Designing a minibinder against catalase

Target sequence (catalase, possibly a single domain of it): MLRAVWKNILYILEHKLNVLIECWKEGLFLQGIVHDWSKFSPQEFMPYAKKFFYKGQKDSIDELKWKYAWLHHQHKNKHHWEHWVVDPKNKQALPMPRKYLLEMVCDWRSFSRKWGRRVKASTMDLSGNIILHPDTKKELEDILEKKKAEDARWKNRDAI

Starting binder sequence (81 residues): HREKELAKYEAAMDKIMEKTDIRMAKLLFASLDTVAKHGKTASAEEIRAFQNSVIKQQDKIRDEMFVAMDVADAEYERAIA

Computed backbone of the complex, before any changes:
Amino acid sequence: MLRAVWKNILYILEHKLNVLIECWKEGLFLQGIVHDWSKFSPQEFMPYAKKFFYKGQKDSIDELKWKYAWLHHQHKNKHHWEHWVVDPKNKQALPMPRKYLLEMVCDWRSFSRKWGRRVKASTMDLSGNIILHPDTKKELEDILEKKKAEDARWKNRDAI
Amino acid sequence: HREKELAKYEAAMDKIMEKTDIRMAKLLFASLDTVAKHGKTASAEEIRAFQNSVIKQQDKIRDEMFVAMDVADAEYERAIA
């Protein structure tokens, strides 16, 4: 269990650095610093450590704690699209404020920053599983298209 | 033979990633310390230079991780060929 705690600490810190750098590019200085701070909370830290880094046996209580941690994370972090969903069955969501929409994009792009040429974290697929207000979806598409153009001008980055 | 070589490879990869993660954590804390000490008084030019320095340092750490991983990959492939 101590290895899982250590690995979770290191993961959160590296993720925060990667998101911070991406947020800096968008002028989101403070949001980048506070991004995912809730992952150190009692409600999230141990369930995440056990879910992703513990190699031992896990029981039904552990899975329940993980579900509460995931729900807590979505509630505390407005850069998660799930925070804005009011009726998932009818695919109804409120608009995401632009600063949180940009932070979500920075969060997605942090995987490319982490893994570079070895593993790509693609942008979230807009075709299926994400529920966004129509205005937010259009704004997200514009942001992603702008980012693709920027990445294309940086030729070495397209090889990733 | 293959099981022993896979375990050796996985241990090497775990070491490489942990060393890299520690270096990234040190970079994060050094960066936050600089922000805390100088953020109120820094010009826009100083802020950009600082940000670029952090990006360059992270890129170096990541590139060194990739080189170490490429070496470990090659050693593993030779051992199981």

The site on the target was mostly helical. Its middle was hydrophobic, formed by W6, L10, L13, L17, I21, W24, F29 and I33, with E14 and N18 as polar interruptions. It also had two positively charged patches: R3 with K7, and the stretch from R113 to R118, which ran from a helix into a loop.

The binder met this surface with two helices. Helix 1 offered D14 and E18 to the first patch and laid nonpolar side chains along the middle. Helix 2 covered target I21 and W24, then brought D59, F66, D70 and D73 to the second patch.

All structures and outcomes here were predicted by computation, and none was checked by experiment. Each variant was made from, and compared with, the best design so far, called the template.

1. Changing Q to L at position 51, in helix 2, made the design rank worse. The glutamine had rested against target W24, and leucine reached target I21 and K25 as well. Nearby contacts shifted, however: binder V54 moved from target W24 to I21, and binder Q58 lost target L17. This rearrangement may have cost more than the added hydrophobic contact returned.

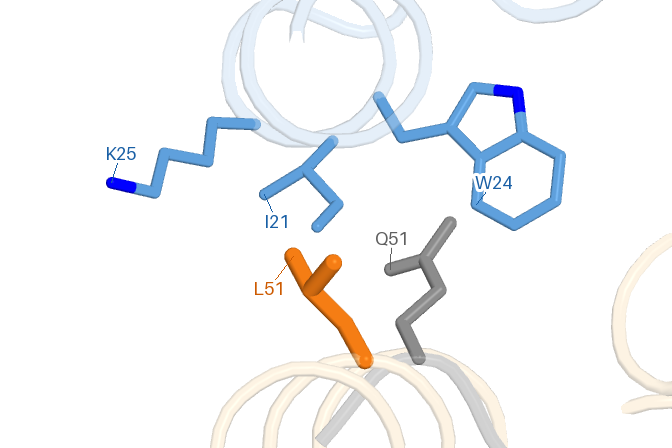
Q to L at position 51, with the old side chain in gray, the new one in orange, and target I21, W24 and K25 in blue. The close-ups each come from a single predicted structure, whose polar contacts are dashed; only those that persist from model to model count as bonds in the text.

2. A variant with F to K at position 50 and V to A at position 54, both in helix 2, ranked lower. Both original side chains had lain against target W24. Lysine made no lasting contact, and alanine only grazed the ring. Stripping nonpolar cover from the tryptophan was the likely cause, though the two changes could not be judged separately.

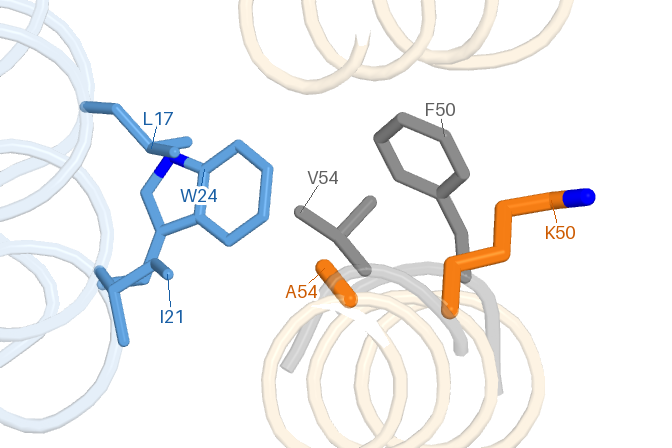
F to K at position 50 and V to A at position 54, with target L17, I21 and W24.

3. With Q to Y at position 58 and F to D at position 66, further along helix 2, predicted binding was weaker. Tyrosine kept the hydrogen bond to target N18 but lost the one to R113. Aspartate gave up the phenylalanine's whole footing on target W115 through R118. Salt bridges from binder D14 to target K7 and from binder D70 to target R118 also disappeared, leaving several possible causes.

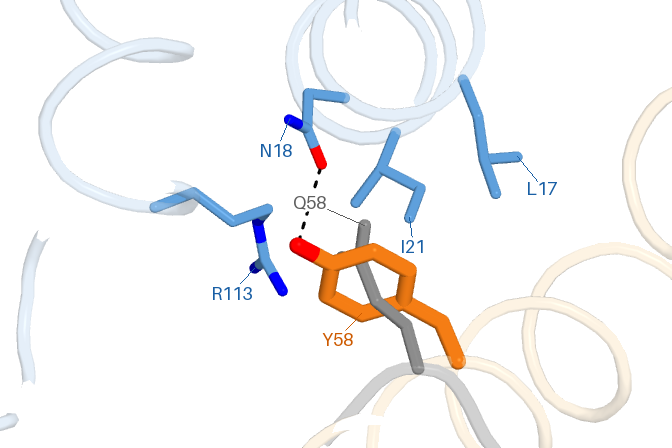
Q to Y at position 58, with target L17, N18, I21 and R113.

4. The single change of Q to H at position 58 ranked better. Like glutamine, histidine hydrogen-bonded to target N18 and R113 while touching L17 and I21. Elsewhere, binder R62 gained contact with target K114, and binder V35 lost target F29. A compact, rigid ring with polar nitrogens may have suited this boundary between polar and hydrophobic surface. This variant became the template.

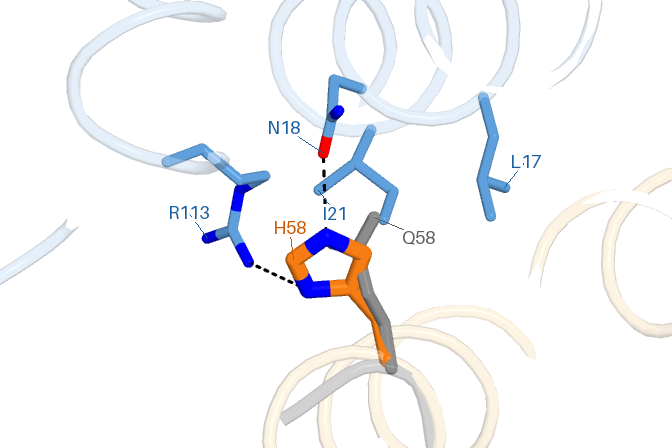
Q to H at position 58, with target L17, N18, I21 and R113.

5. Combining V to E at position 67 with D to E at position 70, in helix 2, gave a design predicted to bind worse. The valine had only brushed target R117, whereas the aspartate had formed salt bridges with R117 and R118. Neither glutamate held a steady contact. Negative charge near these arginines was apparently not enough without the right placement.

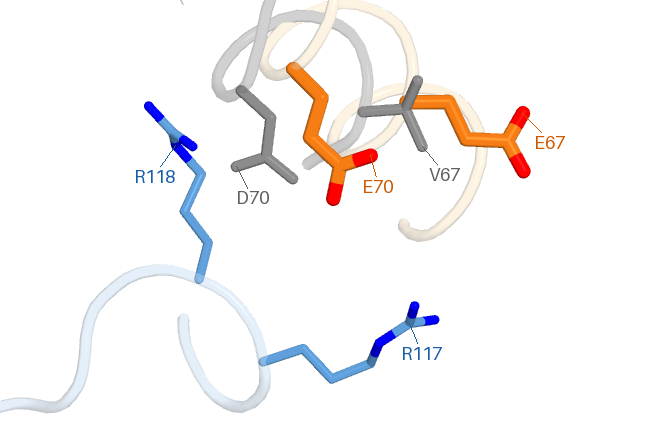
V to E at position 67 and D to E at position 70, with target R117 and R118.

6. Changing F to W at position 66 left the ranking about the same. Tryptophan kept target W115 and G116 but traded R117 and R118 for K114, whose backbone it hydrogen-bonded. Binder R62 lost its own contact with that lysine. The gains and losses seemed to cancel, and the template kept phenylalanine.

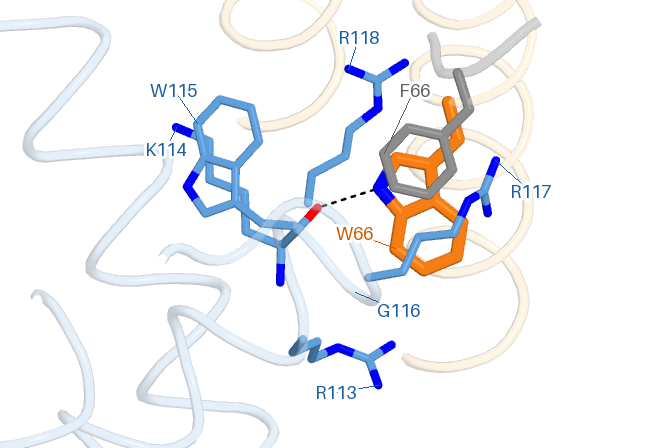
F to W at position 66, with target residues R113 through R118.

7. The pairing of L to A at position 32, in helix 1, and D to G at position 73, in helix 2, ranked far worse. Alanine no longer reached target I33, and glycine could not replace the salt bridge to target R118. Binder F66 and D70 also lost target R117, and binder M69 lost R118. Glycine tends to destabilize helices, which might explain the wider loosening, but its share of the damage was not isolated.

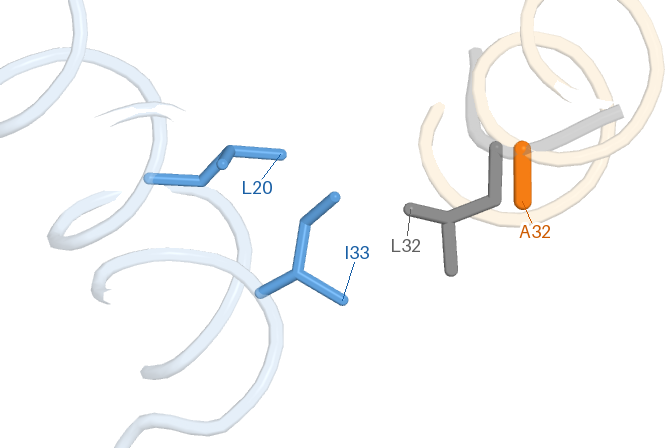
L to A at position 32, with target L20 and I33.

8. Predicted binding weakened with L to W at position 28 and L to F at position 32, both in helix 1. Tryptophan retained the leucine's contacts with target L13 and L17 and added K16, L20 and I33, while phenylalanine stayed on I33. The contacts did not explain the decline, although bulky rings may have fitted less comfortably than leucines.

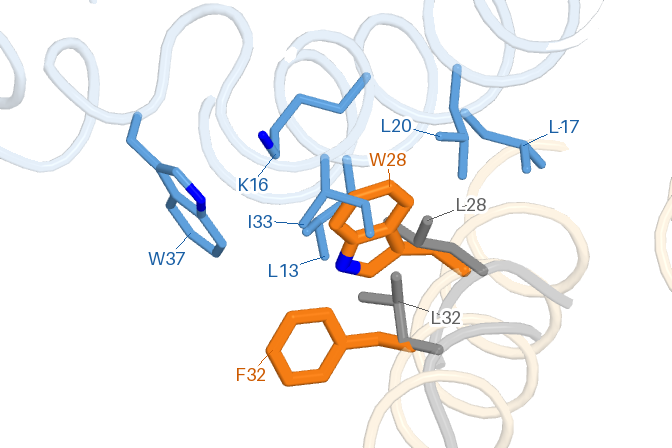
L to W at position 28 and L to F at position 32, with target L13, K16, L17, L20, I33 and W37.

9. A variant carrying D to K at position 59 and F to Y at position 66, in helix 2, ranked far lower. Lysine removed the salt bridge to target R113 and brought a positive charge toward an already positive patch. Tyrosine exchanged the broad contact with target W115 through R118 for a hydrogen bond to the G116 backbone. Binder D70 also lost its bridge to target R118. Either change, or both, could have been responsible.

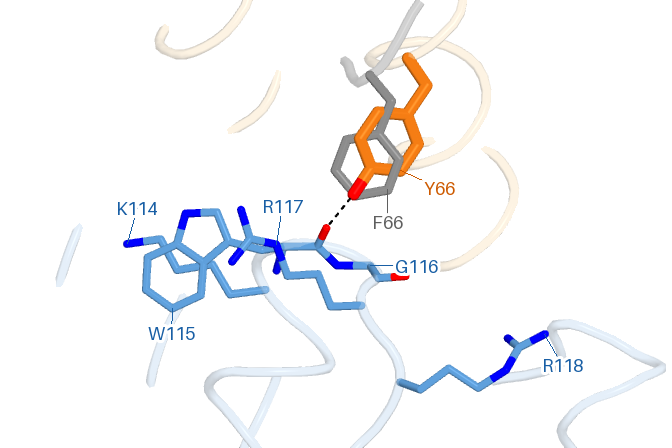
F to Y at position 66, with target residues K114 through R118.

10. On its own, D to W at position 73 was predicted to bind worse. The salt bridge to target R118 vanished, and tryptophan found no stable partner. Binder M69, F66 and R62 also drew away from target R118, G116 and K114, respectively. As the glycine variant had hinted, the aspartate probably helped secure this end of the interface.

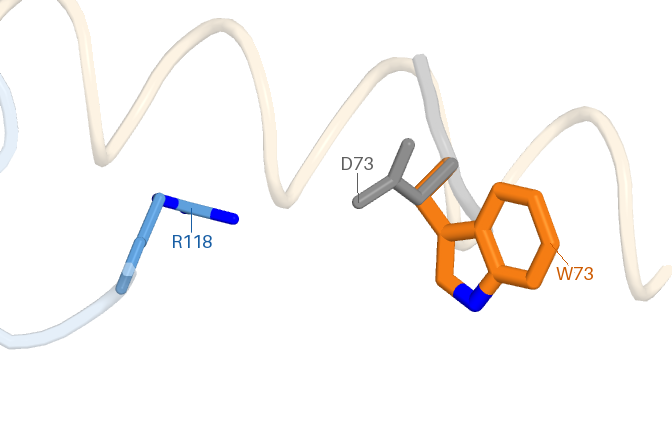
D to W at position 73, with target R118.

11. Together, L to F at position 32 and D to E at position 70 ranked far worse. Phenylalanine only skimmed target I33, and glutamate bridged to target R117 but no longer to R118. Binder F50 also lost target W24, and binder R62 lost K114. Each change had now appeared in two lower-ranking pairs, which cast suspicion on both without isolating either.

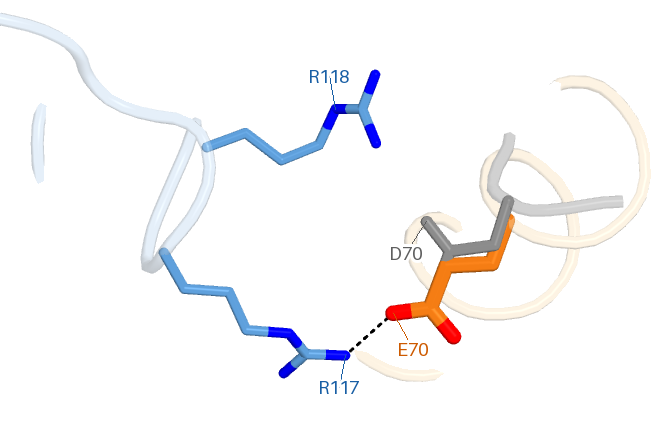
D to E at position 70, with target R117 and R118.

12. With E to Y at position 18 and D to N at position 21, in helix 1, predicted binding was essentially unchanged. Tyrosine lost the salt bridge to target R3, kept the hydrogen bond to W6, and leaned on W6 and L10. Asparagine stayed against target L10 and E14 without the aspartate's repelling charge. Binder D14, however, lost its bridges to target R3 and K7, perhaps offsetting any benefit. Neither change was kept.

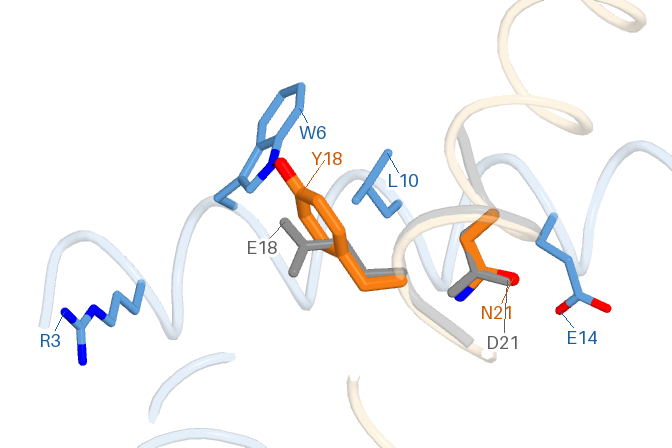
E to Y at position 18 and D to N at position 21, with target R3, W6, L10 and E14.

13. Changing only D to Y at position 70 made the design rank far lower. The bridges to target R117 and R118 were gone, and tyrosine supplied no steady contact in their place. Binder M69 and D73 lost R118 too. This suggested that the short acidic side chain held the target loop where neighboring binder residues could engage it.

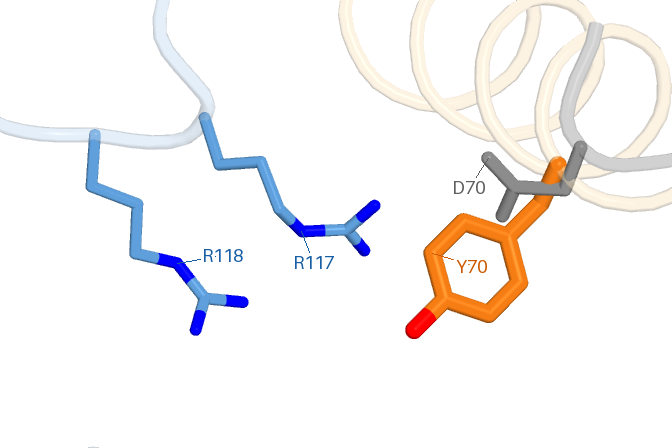
D to Y at position 70, with target R117 and R118.

14. A variant with F to S at position 29, in binder helix 1, ranked about level with the template. Phenylalanine had touched target L13, and the small polar serine did not. The contact seemed dispensable, possibly because binder A25 and L28 also covered that leucine. The template stayed as it was.

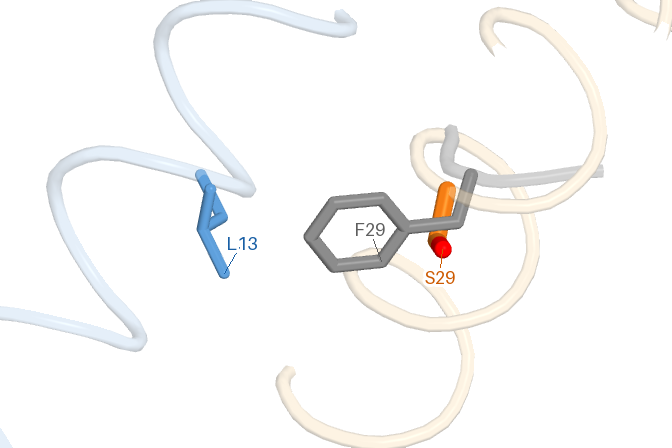
F to S at binder position 29, with target L13.

15. Changing F to H at position 29 of the binder made no clear difference to predicted binding. Histidine also failed to hold target L13, despite having a ring. It was not adopted, but it supported the view that this position contributed little.

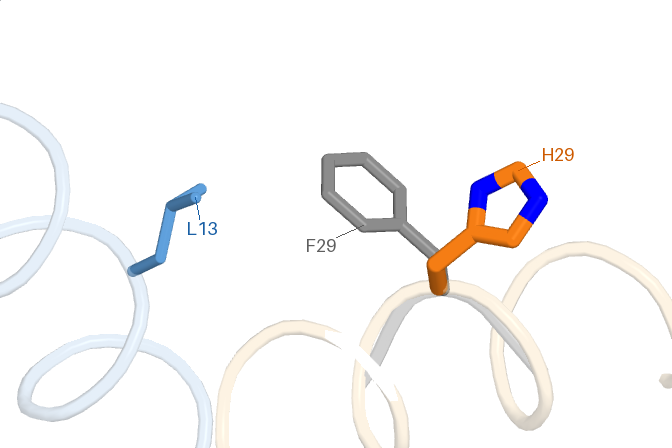
F to H at binder position 29, with target L13.

16. The combination of D to E at position 14, in helix 1, and F to D at position 66 ranked worse. The binder's new glutamate kept the salt bridge to target K7 but lost R3. The aspartate at 66 formed a bridge to target R117 while giving up W115, G116 and R118. An ion pair may have been a poor substitute for broad aromatic contact, though the change at 14 could also have mattered.

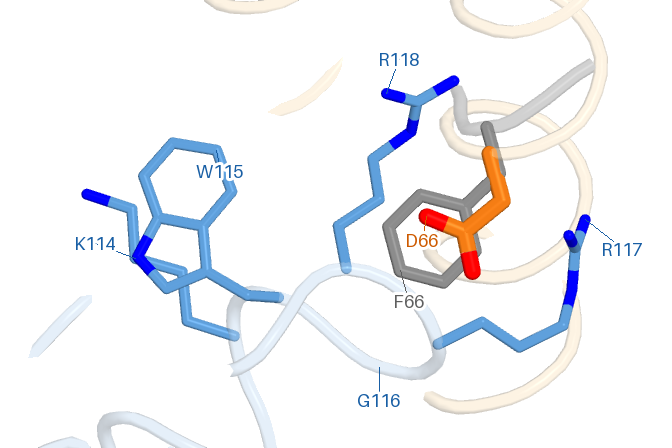
F to D at position 66, with target residues K114 through R118.

17. With D to N at position 21 and Q to H at position 51, predicted binding was stronger. Asparagine preserved the contacts with target L10 and E14 while removing a negative charge beside that glutamate. Histidine stayed against target W24, as glutamine had, and binder V35 regained target F29. Less repulsion and a ring facing the tryptophan were both plausible benefits, but neither change was tested alone. Both entered the template.

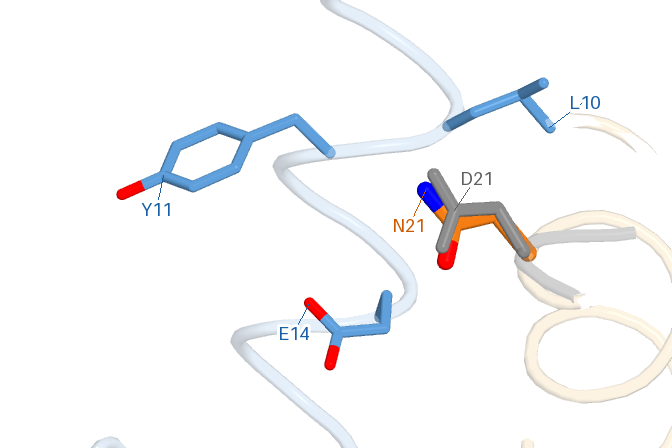
D to N at position 21, with target L10, Y11 and E14.

Variant 17 was the best design overall. It carried D to N at position 21, Q to H at position 51 and Q to H at position 58. It ranked far better than the starting binder, and its interface was predicted with confidence.

Final binder sequence: HREKELAKYEAAMDKIMEKTNIRMAKLLFASLDTVAKHGKTASAEEIRAFHNSVIKQHDKIRDEMFVAMDVADAEYERAIA

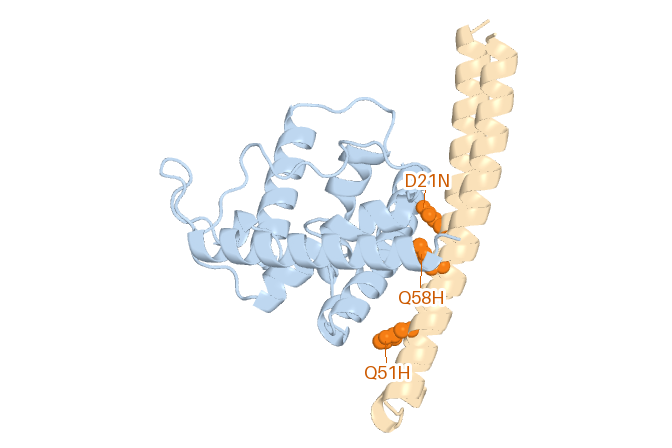
The whole final complex, with the target in pale blue, the binder in pale orange, and the side chains that differ from the start as orange spheres.

Against the target's R113 to R118 stretch, the predictions favored well-placed acids around an aromatic ring. Single changes supported aspartate at binder position 73 and especially at 70, while the case for aspartate at 59 rested on a paired change. Position 66 did about equally well with phenylalanine or tryptophan, whereas every pair that put aspartate or tyrosine there ranked lower.

Across the hydrophobic middle, the predictions favored keeping binder L28, L32, F50 and V54, although these were only changed in pairs. Binder position 29 tolerated polar replacements. Histidine was preferred at 58, where it could both hydrogen-bond and touch nonpolar surface, as was the combination of neutral asparagine at 21 with histidine at 51. The best design also retained acids at 14 and 18, facing the target's R3 and K7 patch. The changes to avoid, by these predictions, were removing the acids of helix 2, lengthening the one at 70, placing leucine at 51, and shrinking or enlarging the central nonpolar side chains, even when a larger one touched more of the target.